The target was 5-hydroxyisourate hydrolase from the Burkholderia cepacia complex: MTGISTHLLDVTSGKPIVGVRIELFDLDARPPVLVARAASNADGRNDAPMMSGDLARSGTFELRFHLGAYFTAPDALLDVVAVRFTVTDPAQHYHVPLLCTPWYASVYRGS

The starting design was an antibody Fv, numbered sequentially along each chain: VH: QVQLQESGPGLVKPSETLSLTCTVSGFSVSSYFSHWVRQAPGKGLEWLGVIFGDVLADYNTPFTSRLTISVDTSKNQFSLKLSSVTAADTAVYYCAREELPTLQHWGQGTLVTVSS VL: EIVLTQSPDFQSVTPKEKVTITCRASQSVDGQLHWYQQKPDQSPKLLIKHASTLESGIPSRFSGSGSGTDFTLTINSLEAEDAATYYCQQSYSDLWTFGQGTKLEIK

Structure prediction before any mutation:
């Protein structure tokens, strides 16, 4: 399975984050090009892998998570979290989950 | 093959709700961003909003208080409701599917006239 | 809101000549600027995406350029079937906008 996927979790509640706009940019293009767009589903995931199959390629990419519309706390810090990463082997799947609160975000490569 | 078709009343009275449905085939409405765009007679294209599944909708700023876009996955349809219409809402209404980040697939459009 | 201003609003053109249409954004849209053609009584049709990428099936006489705030659609050697209204559209913002349109007519 190729492509890029994510999973958004609200660390405070332990629940998935639903309805967050997710964008994937190709940063090897100048200027950067939006190559995928999705929203987190009821499980906090994108429904289909981004940049999969014939579209899979190596390069420098950036996921953007639009958290501002989800977190309603008046003093929330995070609006858009951007994660730049490298795909070195496009035959692999890249799972890039986001753990967050209104004031904290952590990202890693999962499995 | 991807197809979209608008349907709904062609005449709506002022102050009432304009209601349109887009029936899609060749794809699942829940898997794509689906848009509404309108065009008043002799005028340009105006983006109204977008929906993705039943989890995300964005509306153009002038319409945030009057516009609702919704999805019916069992019928493979998405819909537009615009409340409190005036003559200024007379337009051809298009539904369209996003082929990131553009609109490659459009319905034929349906004229809605707001008149007493 | 990102406003897209096209120039000219209207142009009467001669077949086989080069035609240039501009689109200026009120703020940078990076490369997220796209061009559509709309013939009378038809739905819009995508011509160019990401400022310069020609959509499949579109004749090579169409080309696009620009980035940031200033963008250009060029028709090299205009044909009669190119008489239409042309729109730019930005996808940089979550709130998409179209330019006001440029109508081309054949002399």
């Amino acid at each position: 399975m190729t492509g890029i996927s994510t999973h958004l979790l609200d660390v405070t509640s332990g629940k998935p984050i639903v309805g967050v706009r997710i964008e994937l940019f190709d940063l090897d293009a100048r200027p950067p090009v939006l190559v995928a767009r999705a929203a987190s589903n009821a499980d906090g995931r994108n429904d289909a892998p981004m940049m999969s199959g014939d579209l899979a390629r190596s390069g420098t990419f950036e996921l953007r998570f639009h958290l501002g519309a989800y977190f309603t706390a008046p003093d929330a810090l995070l609006d858009v979290v951007a994660v730049r990463f490298t795909v070195t082997d496009p035959a692999q799947h890249y799972h890039v989950p986001l753990l967050c609160t209104p004031w904290y975000a952590s990202v890693y490569r999962g499995s | 093959q991807v197809q979209l078709q608008e349907s709904g009343p062609g005449l709506v009275k002022p102050s009432e709700t304009l209601s349109l449905t887009c029936t899609v085939s060749g794809f699942s409405v829940s898997s794509y961003f689906s848009h509404w765009v309108r065009q008043a007679p002799g005028k340009g294209l105006e983006w109204l909003g977008v929906i993705f599944g039943d989890v995300l909708a964005d509306y153009n700023t002038p319409f945030t208080s009057r516009l609702t876009i919704s999805v019916d996955t069992s019928k493979n349809q998405f819909s537009l409701k615009l409340s409190s219409v005036t003559a200024a809402d007379t337009a051809v209404y298009y539904c369209a599917r996003e082929e990131l980040p553009t609109l490659q697939h459009w319905g034929q459009g349906t004229l809605v006239t707001v008149s007493s | 809101e990102i406003v897209l201003t096209q120039s000219p609003d209207f142009q009467s053109v001669t077949p086989k000549e080069k035609v240039t249409i501009t689109c200026r954004a009120s703020q940078s849209v990076d490369g997220q600027l796209h061009w559509y053609q709309q013939k009378p009584d038809q739905s819009p049709k995508l011509l160019i995406k990401h400022a310069s990428t020609l959509e499949s099936g579109i004749p090579s006489r169409f080309s696009g350029s620009g980035s940031g705030t200033d963008f250009t659609l060029t028709i090299n050697s205009l044909e009669a079937e190119d008489a239409a209204t042309y729109y730019c559209q930005q996808s940089y913002s979550d709130l998409w906008t179209f330019g006001q349109g440029t109508k081309l007519e054949i002399k």

All structures and outcomes described here were predicted by computation, and none was verified by measurement.

The first design, light-chain p.Gln32Trp, was predicted to bind more weakly than its parent, the starting Fv. The glutamine, in CDR-L1, had formed a hydrogen bond to the backbone of target Pro32. The variant could not be placed reliably on the target, but a bulky, rigid indole may have been a poor substitute for the flexible amide.

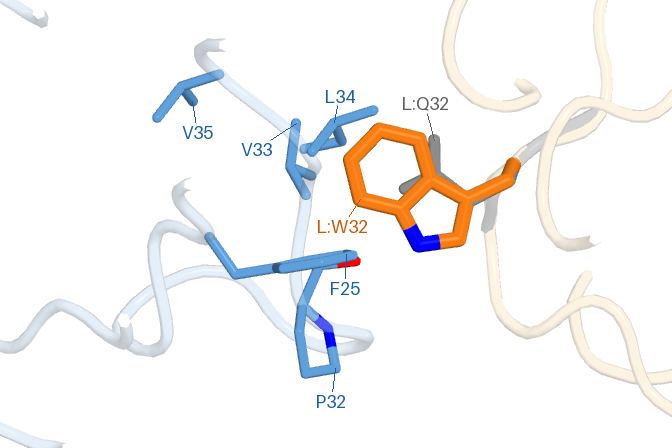
Light-chain p.Gln32Trp is overlaid on the parent's pose, with the old side chain in gray, the new one in orange, and target Phe25 and Pro32 to Val35 in blue. Each close-up shows one of several predicted models, with close polar atoms joined by dashes; the discussion ignores those that don't recur across predictions.

With heavy-chain p.Asp58Thr engineered into CDR-H2, the Fv was expected to be a looser partner for the target. The aspartate had formed a salt bridge with target Arg21, which neutral threonine cannot reproduce. That loss was a plausible cause, although the new binding geometry was uncertain.

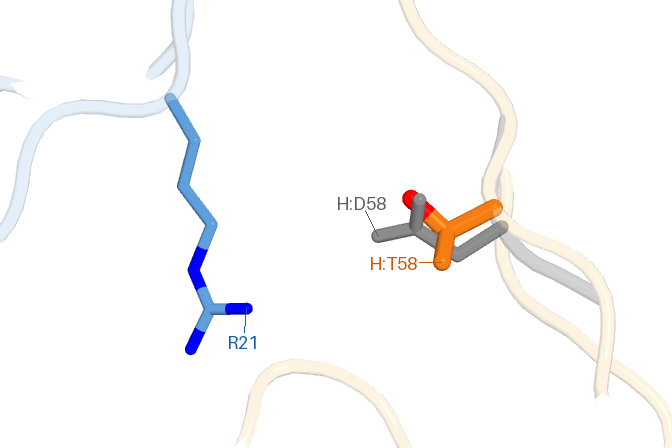
Heavy-chain p.Asp58Thr is shown beside target Arg21.

Carrying heavy-chain p.Pro101Trp, the binder was impaired in predicted binding relative to the parent. This CDR-H3 proline had only grazed target Leu34, and no dependable arrangement emerged for tryptophan. So faint a contact did not explain the decline, which may have reflected crowding or altered loop shape.

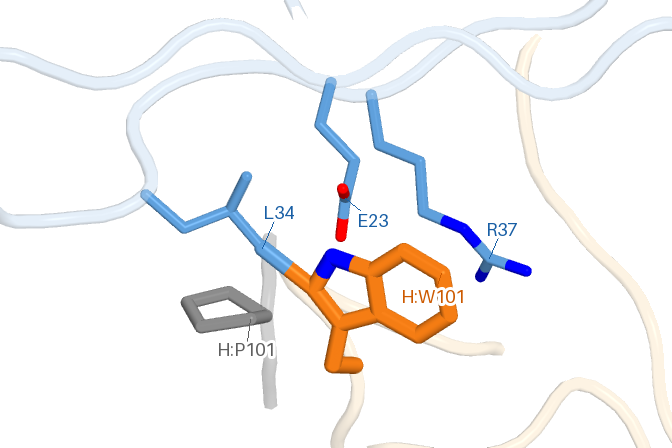
Heavy-chain p.Pro101Trp is shown with target Glu23, Leu34 and Arg37.

When heavy-chain p.Phe33Arg was introduced into the parent, modelled binding declined. The CDR-H1 phenylalanine had rested against target Arg37 and Ala38. The variant's placement was unresolved, but exchanging that ring for a positive charge near Arg37 probably sacrificed packing and invited repulsion.

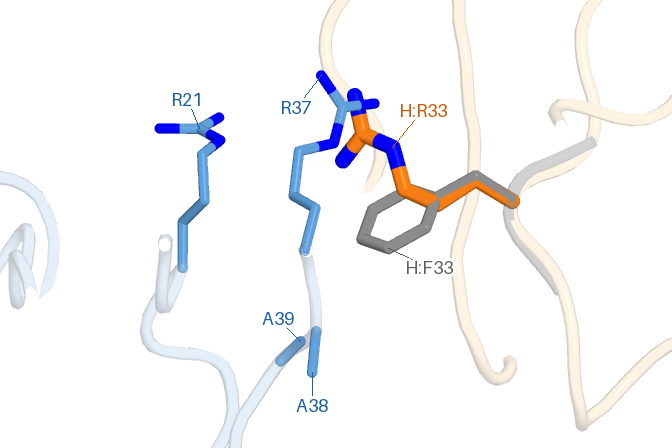
Heavy-chain p.Phe33Arg is overlaid on the parent's pose near target Arg21, Arg37, Ala38 and Ala39.

At the same position, the heavy-chain p.Phe33Met variant was predicted to show weaker binding than the parent. It gave no trustworthy model of the complex. Since methionine is nonpolar but flexible, the result suggested that hydrophobicity alone could not replace a flat ring against target Arg37 and Ala38.

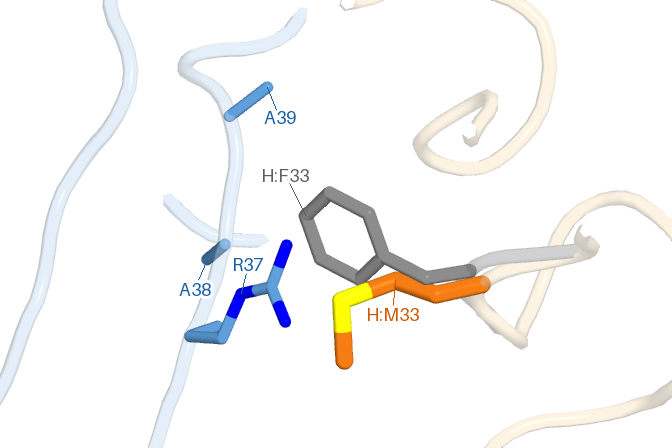
Heavy-chain p.Phe33Met is shown with target Arg37, Ala38 and Ala39.

With heavy-chain p.Leu100Ala + light-chain p.Asp30Glu built in, the Fv was modelled as a far tighter partner, and this design became the parent. In CDR-H3, leucine had lain along the target strand from Leu34 to Arg37, whereas alanine met only Ala36. In CDR-L1, glutamate retained the aspartate's contact with target Pro31. A smaller side chain may have let CDR-H3 settle more comfortably against the strand, but neither edit was tested alone, so neither could be given the credit.

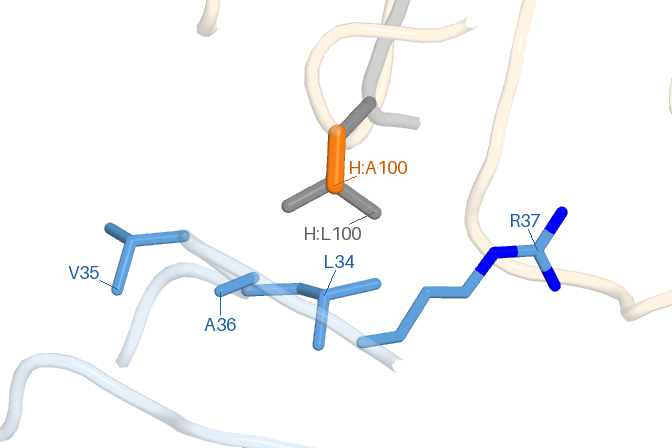
Heavy-chain p.Leu100Ala is shown against target Leu34 to Arg37.

Bearing light-chain p.Gln32Ile, the binder was computed to bind less well than the new parent. There the glutamine only brushed target Phe25 and Leu34, while isoleucine packed against both. Light-chain Ser67 also gained contact with target Pro31, but heavy-chain Phe52 lost target Ala38. The added nonpolar contact may therefore have come at the expense of fit elsewhere.

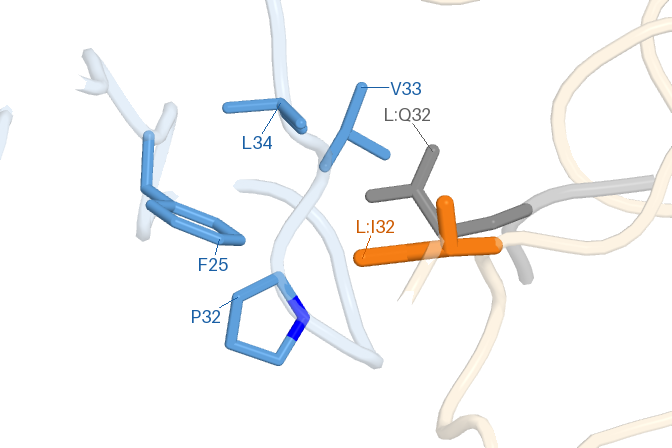
Light-chain p.Gln32Ile is shown with target Phe25 and Pro32 to Leu34.

When light-chain p.Gly31Leu was introduced, predicted binding improved greatly, and the edit was carried forward. The CDR-L1 glycine had scarcely reached target Pro31, whereas leucine lay against both Pro31 and Val33. Heavy-chain Tyr32 also came into contact with target Ala48. The gain probably arose from covering a nonpolar patch that glycine, lacking a side chain, had left open.

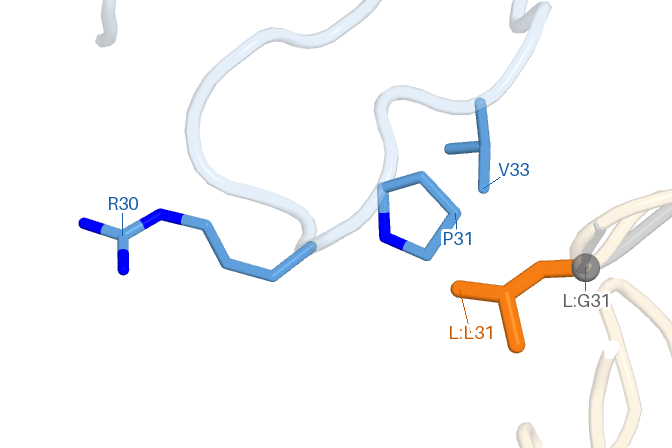
Light-chain p.Gly31Leu is shown with target Arg30, Pro31 and Val33.

The heavy-chain p.Phe33Asp variant was expected to bind far more weakly than this parent. It gave up the ring's contacts with target Arg37 and Ala38 and could not be positioned with confidence. Although a carboxylate might seem suited to a nearby arginine, the site appeared to depend on aromatic packing.

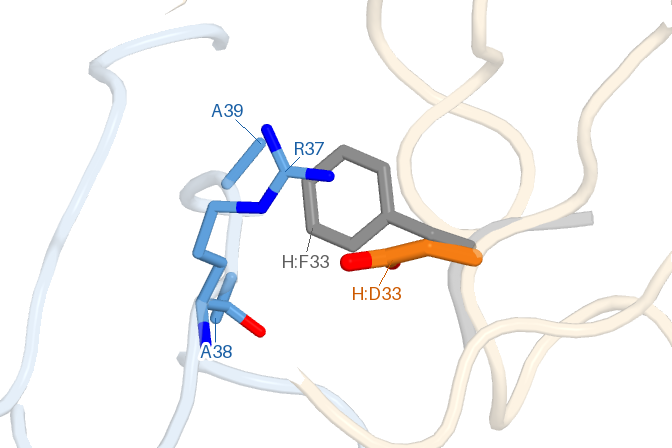
Heavy-chain p.Phe33Asp is shown with target Arg37, Ala38 and Ala39.

Engineering light-chain p.His50Glu into CDR-L2 made the Fv a much looser partner in the predictions. Histidine had contacted target Val33 and hydrogen-bonded to the backbone of Leu34, and glutamate kept only the Val33 contact. Light-chain Leu31 also lost target Val33, and heavy-chain Tyr32 lost target Ala48. The missing bond, perhaps requiring a donor that glutamate lacks, and the reduced packing apparently outweighed any relief as light-chain Asp94 parted from the like-charged target Glu23.

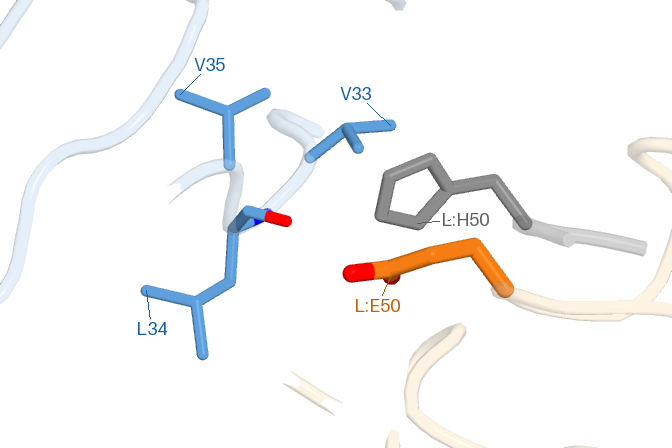
Light-chain p.His50Glu is shown beside target Val33, Leu34 and Val35.

Carrying light-chain p.Gln32Asp, the binder was impaired in modelled binding relative to the parent. Glutamine had skimmed target Phe25, Pro32, Val33 and Leu34, while the shorter aspartate skimmed only Val33 and Leu34. These marginal contacts explained little, although a charge beside so nonpolar a surface may have been costly.

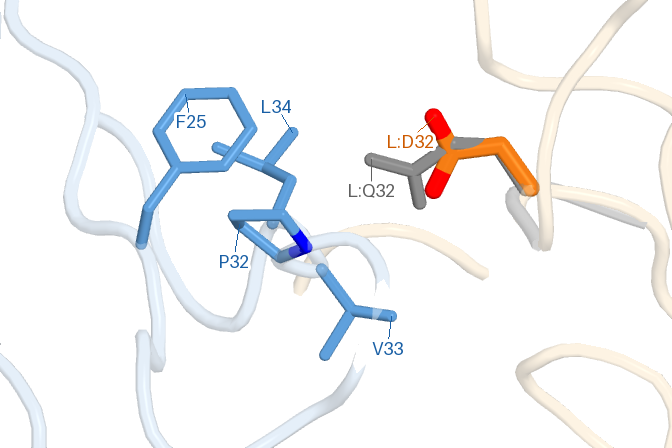
Light-chain p.Gln32Asp is shown with target Phe25 and Pro32 to Leu34.

When heavy-chain p.Asp58Pro was introduced, computed binding declined sharply. No reliable complex was obtained. Like threonine before it, proline removed the charge that paired with target Arg21, and its constrained backbone may also have distorted CDR-H2.

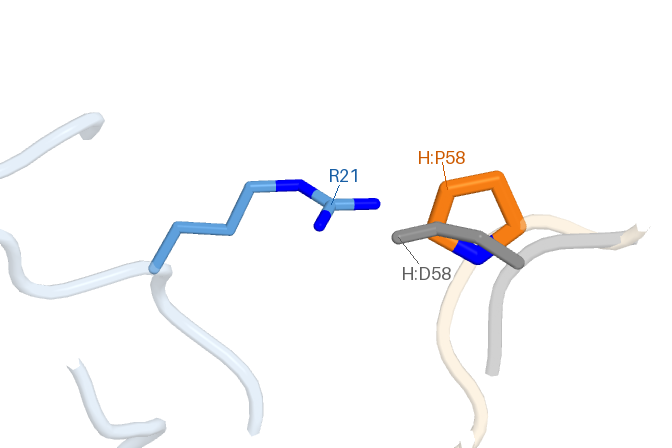
Heavy-chain p.Asp58Pro is overlaid on the parent's pose beside target Arg21.

The heavy-chain p.Glu98Met variant was predicted to show much weaker binding than the parent. The CDR-H3 glutamate had both leaned on target Arg37 and formed a salt bridge with it. The variant's orientation remained uncertain, but methionine offers similar reach without a charge, which pointed to the ion pair as the important feature.

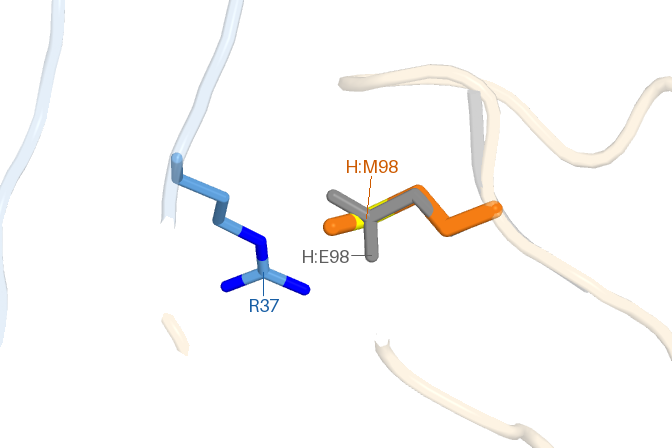
Heavy-chain p.Glu98Met is overlaid on the parent's pose beside target Arg37.

With heavy-chain p.Ser31Ala + light-chain p.Trp96Ala, the Fv was expected to be a far looser partner. In CDR-H1, alanine touched target Asp47 and Ala48 as lightly as serine had. In CDR-L3, tryptophan had grazed target Arg37, and its replacement made no persistent contact. Heavy-chain Pro101 gained contact with target Leu34, while heavy-chain Tyr32 lost target Ala48. These modest shifts did not account for the large effect. The tryptophan might have supported neighbouring loops, but the edits were not separated.

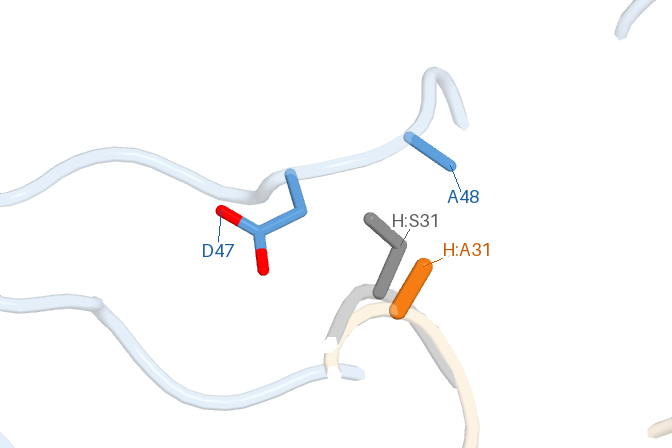
Heavy-chain p.Ser31Ala is shown with target Asp47 and Ala48.

Carrying heavy-chain p.Ser31Asn, the binder was improved in predicted binding, and this design became the parent. Where serine had only just reached target Asp47 and Ala48, asparagine settled against Ala48, while heavy-chain Tyr32 relinquished that contact. A somewhat longer polar side chain seemed better able to span the gap to this target loop.

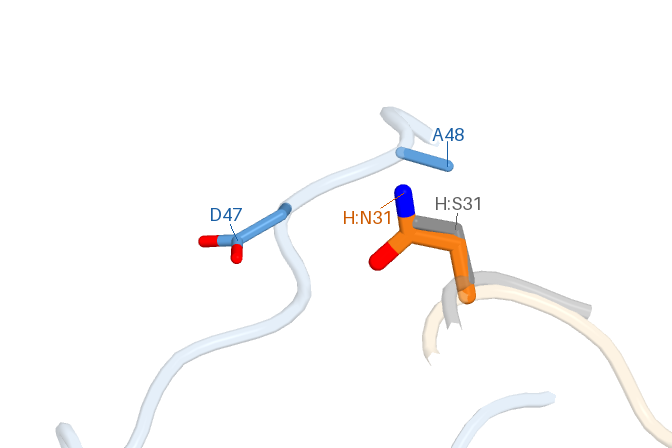
Heavy-chain p.Ser31Asn is shown with target Asp47 and Ala48.

When heavy-chain p.Phe33Tyr + light-chain p.Leu31Phe were introduced together, modelled binding fell steeply. Tyrosine preserved the packing against target Arg37 and Ala38 and added a hydrogen bond to the Ala38 backbone. The light-chain phenylalanine kept target Pro31 but lost Val33. Either the cost of accommodating the hydroxyl or poorer coverage of the nonpolar patch could have been responsible, and the extra hydrogen bond did not rescue the pair.

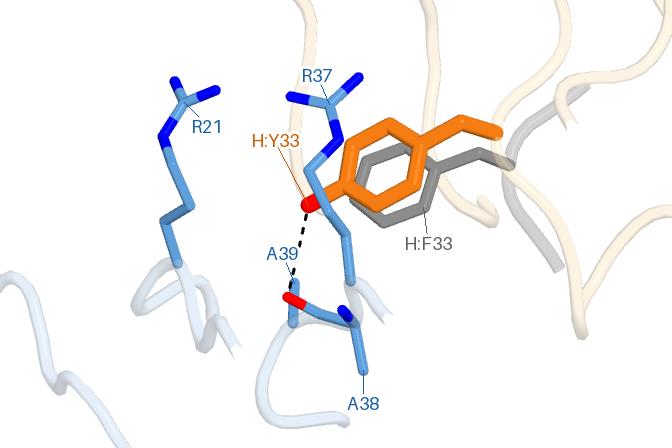
Heavy-chain p.Phe33Tyr is shown with target Arg21, Arg37, Ala38 and Ala39.

The light-chain p.Glu30Gly variant was predicted to bind on par with the parent, which was retained. Glutamate's packing against target Pro31 dwindled to a glancing contact. On the heavy chain, Tyr32 regained target Ala48 and Pro101 met target Leu34 and Val35, while Ala100 lost target Ala36. Either the glutamate contributed little or these adjustments compensated for its removal.

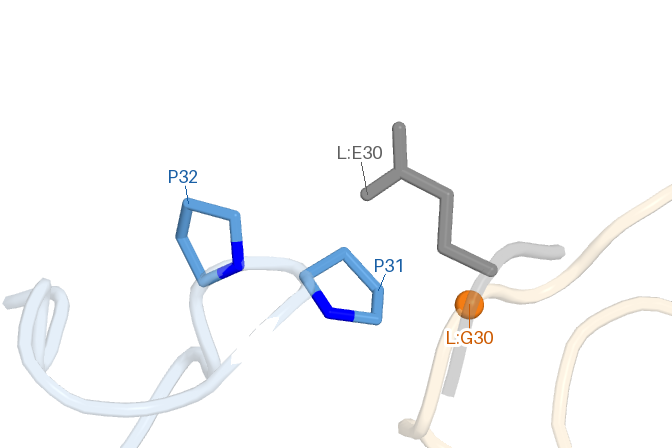
Light-chain p.Glu30Gly is shown beside target Pro31 and Pro32.

With light-chain p.Asp94Thr engineered into CDR-L3, the Fv was computed to be a much looser partner. Aspartate had rested on target Arg21 and formed a salt bridge with it, despite lying near the like-charged Glu23. Threonine hardly reached Arg21, and heavy-chain Asn31 lost target Ala48. The salt bridge was apparently worth more than the nearby repulsion cost.

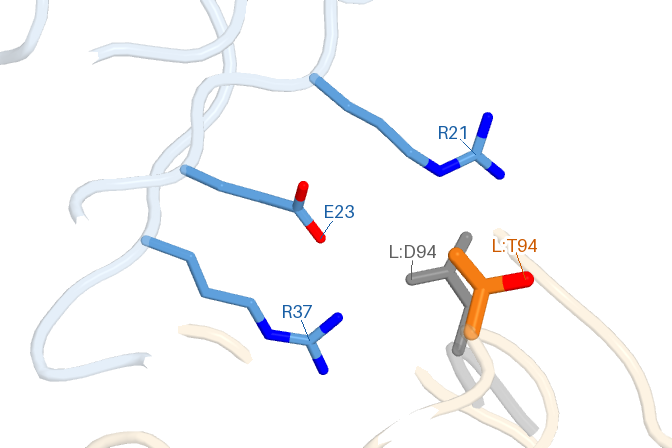
Light-chain p.Asp94Thr is shown with target Arg21, Glu23 and Arg37.

The best design of the series combined heavy-chain p.Ser31Asn + p.Leu100Ala with light-chain p.Asp30Glu + p.Gly31Leu. It ranked far above the starting Fv in predicted binding, and its interface was modelled with confidence.

Its sequence was: VH: QVQLQESGPGLVKPSETLSLTCTVSGFSVSNYFSHWVRQAPGKGLEWLGVIFGDVLADYNTPFTSRLTISVDTSKNQFSLKLSSVTAADTAVYYCAREEAPTLQHWGQGTLVTVSS VL: EIVLTQSPDFQSVTPKEKVTITCRASQSVELQLHWYQQKPDQSPKLLIKHASTLESGIPSRFSGSGSGTDFTLTINSLEAEDAATYYCQQSYSDLWTFGQGTKLEIK

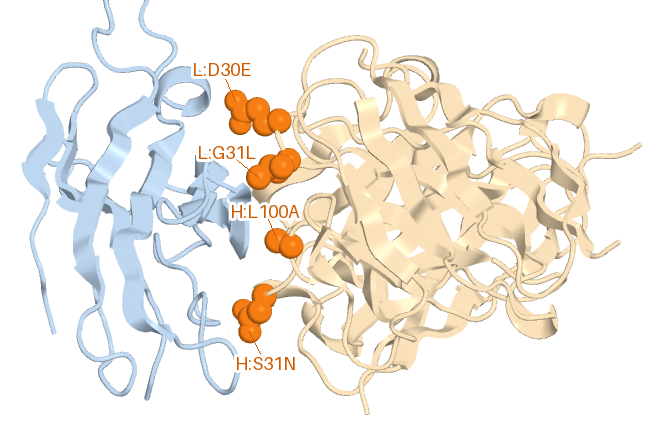
The whole final complex is shown with the target in pale blue, the binder in pale orange, and the side chains that differ from the start as orange spheres.

Overall, the predictions favored a binder that met the target's arginines with acidic side chains: heavy-chain Asp58 and light-chain Asp94 at Arg21, and heavy-chain Glu98 at Arg37. They also favored heavy-chain Phe33 over target Arg37 and Ala38, an aliphatic light-chain Leu31 across target Pro31 and Val33, and light-chain His50 hydrogen-bonded to the backbone of target Leu34. Heavy-chain Phe52, Val55 and Leu56 supplied further packing but were never varied.

Around these anchors, the preferred residues were neutral amides, heavy-chain Asn31 and light-chain Gln32. A small residue at heavy-chain position 100 was favored as part of a paired edit, while light-chain position 30 tolerated glycine. The predictions argued against neutralizing any of the salt bridges, replacing heavy-chain Phe33 with a charged or flexible side chain, placing an acid at light-chain position 32 or 50, or putting tryptophan at light-chain position 32 or heavy-chain position 101. On the less direct evidence of paired edits, they also favored keeping light-chain Trp96 and not enlarging heavy-chain Phe33 and light-chain Leu31 together.